The target was adenylate kinase from Crateriforma conspicua.

Target sequence: MNASNRRGVDHNDAPVFRIVFIGPPGAGKGTQCRRLSERLSIPHLSTGEMLRATKDGSEVGALVASHIDGGRLAPDDLVMKILTRRLEKADCSSGYLLDGFPRNVQQARLMDDYLSSQDEQLTHVISLCVPQEILIERLARRAETEDRDDDTDETIRVRLEIFESQTRPVLDYYRQSGILTDVDGTGTMDEVSQRLLACVV

Starting nanobody (VHH), numbered sequentially rather than by an antibody scheme: EVQLVESGGGLVQTGDSLRLSCAASGSIDPDVTMAWFRQAPGKQRELVARVSFDGTAYYADFAKVRFTISRDTAKQTVYLQMSSLRPEDTAVYYCAVIDYDRPYWGQGTQVTVSS

All structures and effects on binding described here came from computation, not from measurement.

## Round 1: position 33

The complex bearing valine in place of Thr33, in the binder's CDR1, was predicted to be about as tight as the starting one. Both side chains lay against the target's Ile162, as suits their similar branched shapes, so the threonine hydroxyl appeared to matter little. The starting design remained the incumbent.

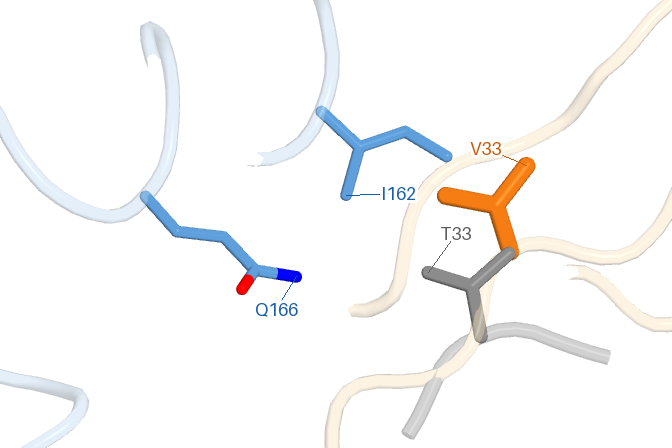
Valine in place of Thr33 near the target's Ile162 and Gln166, with the old side chain gray, the new one orange and target residues blue. Each close-up shows one of several predicted models, with close polar atoms joined by dashes; some don't hold up in repeat predictions, and the text doesn't count them.

## Round 2: positions 29 and 31

With alanine in place of Asp29 and leucine in place of Asp31, both in CDR1, the binder was expected to match the incumbent. Ala29 gave up a salt bridge to the target's Arg103 and found no lasting partner. Leu31 kept a backbone hydrogen bond to the target's Gln166 and leaned on that residue instead of Arg103. The pair was not retained.

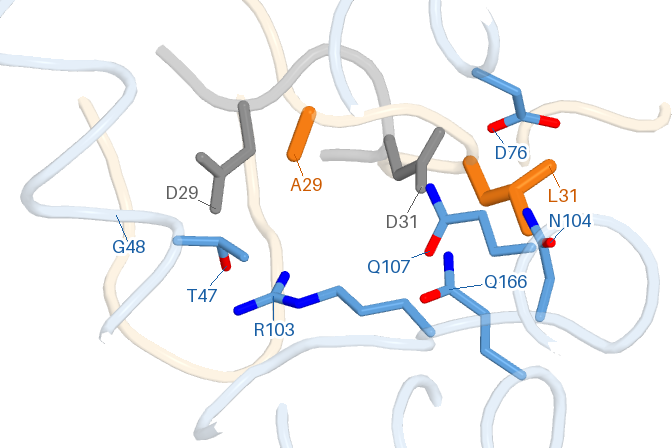
Alanine in place of Asp29 and leucine in place of Asp31, with target residues including Arg103 and Gln166.

## Round 3: position 29

Binding was evaluated for alanine in place of Asp29 alone, which greatly helped predicted affinity. The binder shifted, and the small nonpolar side chain met the target's Leu51, while the binder's Asp31 took over the salt bridge to the target's Arg103. Because the same alanine had brought no gain alongside Leu31, the benefit probably depended on keeping an acid at position 31. This design became the incumbent.

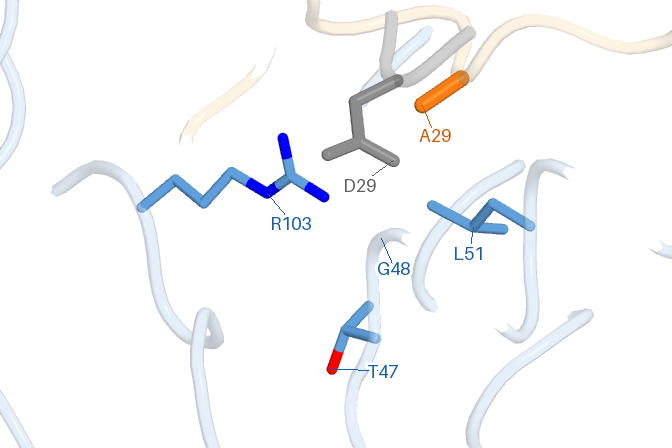
Alanine in place of Asp29, with the target's Thr47, Leu51 and Arg103.

## Round 4: position 53

Under tryptophan in place of Phe53, in CDR2, the modelled interface became neither stronger nor weaker. The larger ring kept contact with the target's Pro75 and reached Asp76, but a charged neighbor presumably offered little to added aromatic surface. Phe53 was kept.

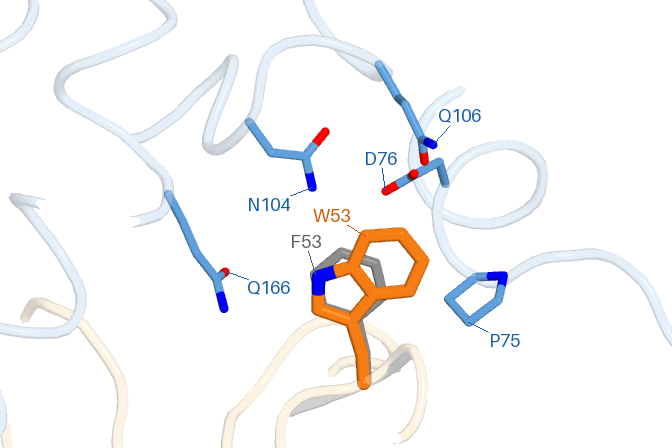
Tryptophan in place of Phe53, with target residues including Pro75 and Asp76.

## Round 5: positions 30 and 100

Serine in place of Pro30 in CDR1, together with valine in place of Tyr100 in CDR3, strengthened the predicted interaction. Proline had touched the target's Pro75, Leu78 and Val79, of which serine kept only Pro75. Tyrosine had hydrogen-bonded to the target's Gly23 backbone and rested against Lys29, Gly100 and Phe163.

In the shifted pose, valine sat among the target's Pro25, Arg103, Ile162 and Phe163, with a backbone hydrogen bond to Arg159. A compact hydrophobic residue plausibly suited this largely nonpolar site, although neither edit was tested alone. Both were carried forward.

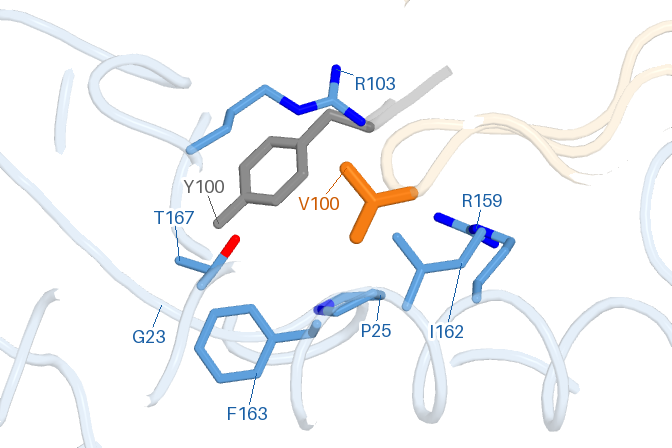
Valine in place of Tyr100, with target residues including Pro25, Arg159, Ile162 and Phe163.

## Round 6: position 98

With valine in place of Ile98, in CDR3, the binder fell far short of the incumbent in predicted binding. Isoleucine had rested on the target's helical Thr155 and Val158, whereas valine lay against Arg159 and Ile162. The pose moved, and the binder's Thr33 also left the target's Val158. Isoleucine's extra carbon may have been needed to seat the binder along this helix, and Ile98 stayed.

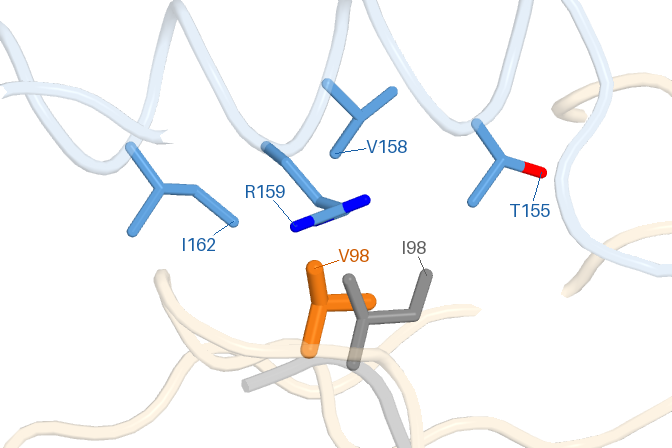
Valine in place of Ile98, with the target's Thr155, Val158, Arg159 and Ile162.

## Round 7: positions 28 and 102

The complex bearing valine in place of Ile28 in CDR1 and tryptophan in place of Arg102 in CDR3 was likely much looser than the incumbent's. Position 28 lost its faint contact with the target's Leu51. Tryptophan lay against the target's Arg148, removing a close approach of positive charges but also a salt bridge to Asp150, and the pose shifted. Either edit could have been responsible, and both were dropped.

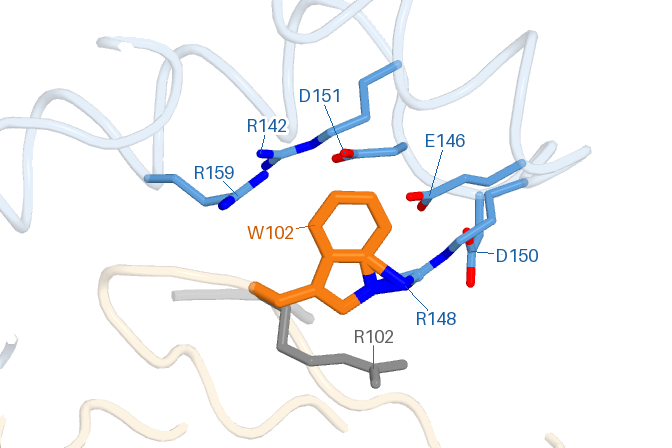
Tryptophan in place of Arg102, with target residues including Arg148 and Asp150.

## Round 8: position 33

Tryptophan in place of Thr33 left the incumbent as the better predicted binder and was discarded. The ring extended from the target's Val158 to Glu161 and Ile162, but the binder's Ser30, Asp31 and Val100 lost contact with the target's Pro75, Ile162 and Arg103, respectively. Since valine had been tolerated here, bulk seemed a likelier problem than loss of the hydroxyl.

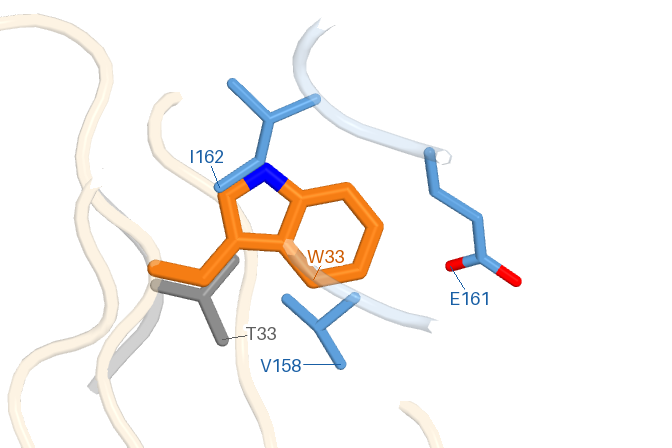
Tryptophan in place of Thr33, with the target's Val158, Glu161 and Ile162.

## Round 9: positions 30 and 101

Binding was evaluated for tyrosine in place of both Ser30 in CDR1 and Asp101 in CDR3, which severely hurt predicted affinity. Tyr30 lost the target's Pro75 and gained no stable partner. Tyr101 kept the backbone hydrogen bond to the target's Arg159 and reached Gly23, Pro25 and Lys29, but gave up a salt bridge to Arg52. The lost charge or the added bulk at either site may have displaced the binder, and neither edit was kept.

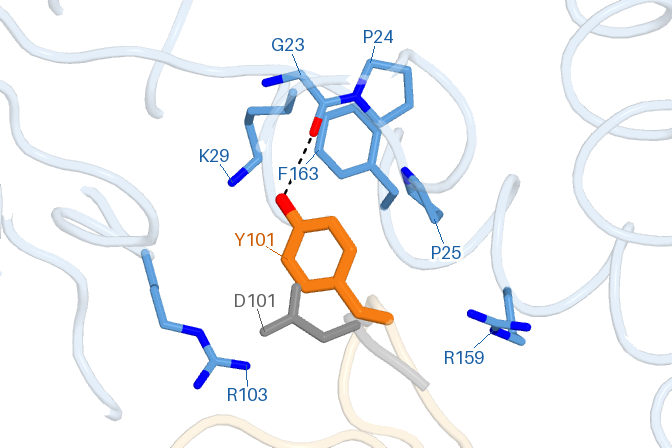
Tyrosine in place of Asp101, with target residues including Gly23, Pro25, Lys29 and Arg159.

## Round 10: positions 103 and 104

Under phenylalanine in place of Pro103 and asparagine in place of Tyr104, both in CDR3, the modelled interface became much weaker. Proline had fitted against the target's Asp150, Asp151 and Thr155, while phenylalanine exchanged Asp151 for Val158 and Arg159. Asparagine lost tyrosine's hydrogen bond and packing with the target's Arg52. Loss of either the rigid proline or the tyrosine's reach could have been costly, and the incumbent stood.

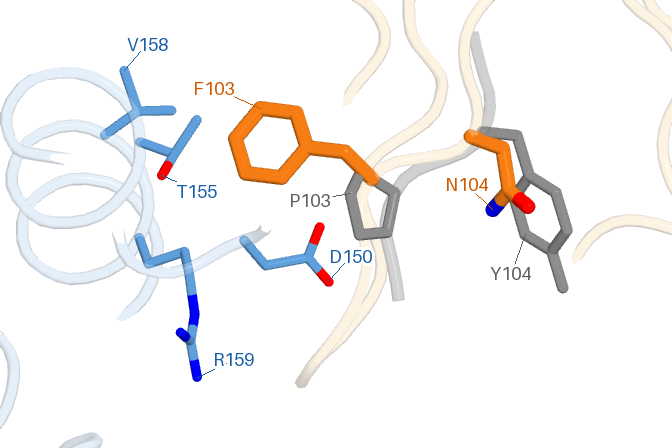
Phenylalanine in place of Pro103 and asparagine in place of Tyr104, with the old binder overlaid on the new pose beside the target's Asp150, Thr155, Val158 and Arg159.

## Round 11: position 27

Isoleucine in place of Ser27, in CDR1, strengthened the predicted interaction. Serine had lain against the target's Leu51, whereas isoleucine only grazed Ile68, so its own contacts explained little. The benefit more likely came from rearranged neighbors: the binder's Ile28 settled on the target's Leu51, Ser25 met the target's Asp69, and Gly26 formed a backbone-to-backbone hydrogen bond with the target's Ile68. This design became the incumbent.

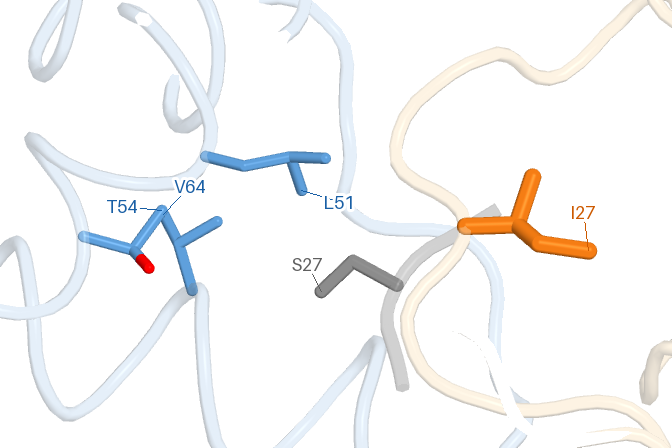
Isoleucine in place of Ser27, with the target's Leu51, Thr54 and Val64.

## Round 12: position 99

With threonine in place of Asp99, in CDR3, the binder was predicted to match the incumbent. A salt bridge to the target's Arg103 gave way to slight contact with Arg159 and Ile162. The bridge may have been dispensable because the binder's Asp31 and Asp101 also paired with that arginine in the incumbent. The edit was not adopted.

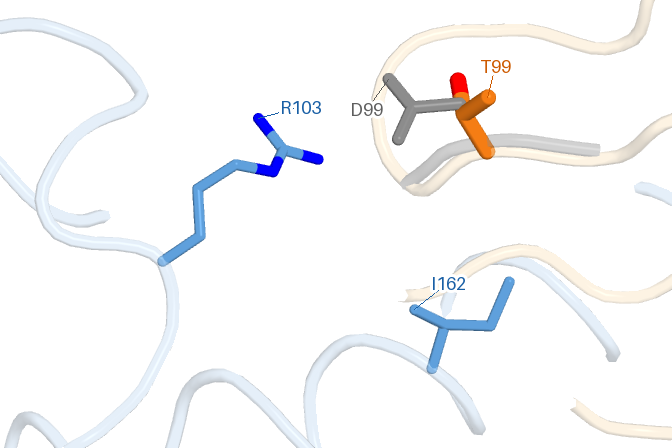
Threonine in place of Asp99, with the target's Arg103 and Ile162.

## Round 13: position 103

The complex bearing serine in place of the binder's Pro103 was likely far looser than the incumbent's. Proline had nestled against the target's Asp151 and Thr155, while serine held no persistent contact. Together with round 10, this suggested that proline's compact ring and restricted backbone held CDR3 in a favorable shape. Proline was retained.

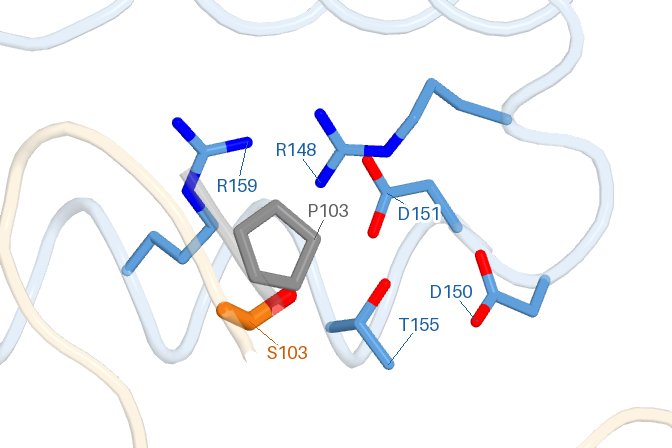
Serine in place of Pro103, with target residues including Asp151 and Thr155.

## Round 14: position 58

Lysine in place of Tyr58, in CDR2, was expected to equal the incumbent as a binder. A marginal contact with the target's Glu154 was replaced by a salt bridge to Glu161. The binder's Arg50 already paired with both glutamates in the incumbent, which may explain why another positive charge added little. Tyr58 stayed.

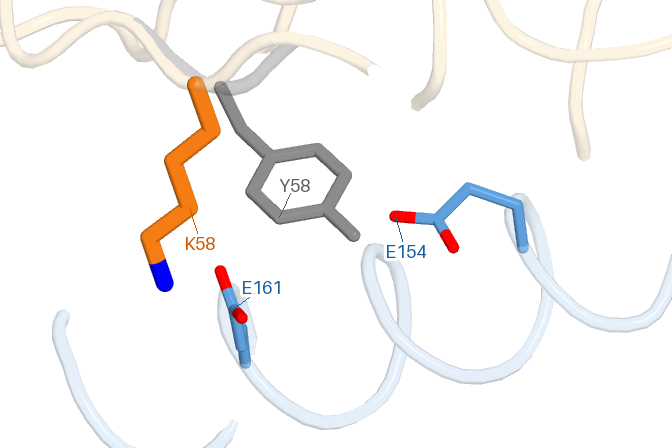
Lysine in place of Tyr58, with the target's Glu154 and Glu161.

## Round 15: positions 33 and 53

Binding was evaluated for valine in place of Thr33 combined with tryptophan in place of Phe53, which neither helped nor hurt predicted affinity. Valine kept the target's Val158 and added Ile162, while the ring at position 53 moved from the target's Leu73 to Ile162, Ser165 and Gln166. The binder's Asp101 lost its salt bridge to the target's Arg103. As in their separate rounds, the edits offered no net gain and were set aside.

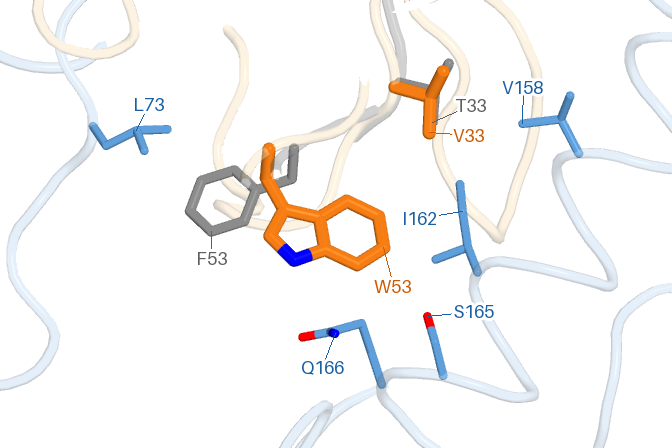
Valine in place of Thr33 and tryptophan in place of Phe53, with target residues including Leu73, Val158, Ile162 and Gln166.

## The resulting design

The best design was the incumbent from round 11, carrying Ile27, Ala29, Ser30 and Val100. Its interface was modelled with confidence, and it was predicted to bind far better than the starting nanobody.

Final sequence: EVQLVESGGGLVQTGDSLRLSCAASGIIASDVTMAWFRQAPGKQRELVARVSFDGTAYYADFAKVRFTISRDTAKQTVYLQMSSLRPEDTAVYYCAVIDVDRPYWGQGTQVTVSS

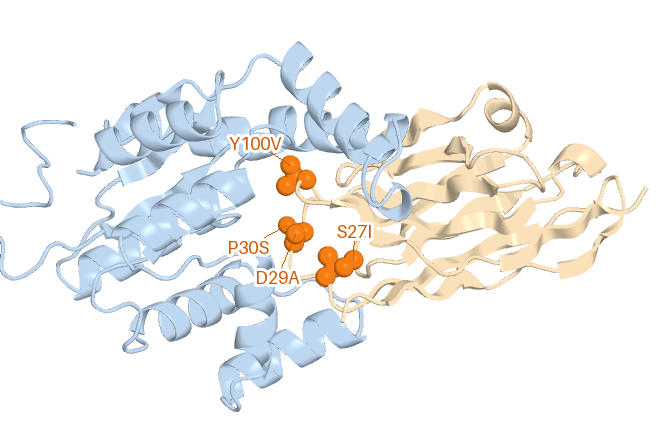
The final complex, with the target pale blue, the binder pale orange and the side chains that differ from the start as orange spheres.

The predictions favored a closely fitted CDR3, with Ile98 against the target's Thr155, Val158 and Arg159, and Pro103 against its Asp151 and Thr155. Val100, adopted together with Ser30, supplied a compact hydrophobic group among the target's Pro25, Ile162 and Phe163. In CDR1, they favored alanine at 29, a small branched residue at 33, and isoleucine at 27, which appeared to help Ile28 settle on the target's Met50, Leu51 and Val79.

Complementary charges completed the modelled interface: the binder's Asp31 and Asp101 faced the target's Arg103, and its Arg50 faced the target's Glu154 and Glu161. Salt bridges at binder positions 58 and 99 appeared optional, as did a larger ring at 53. The predictions argued against shortening Ile98, replacing Pro103 or putting a bulky ring at 33, and, with less certainty about the individual causes, against the paired edits at 28 and 102, 30 and 101, and 103 and 104.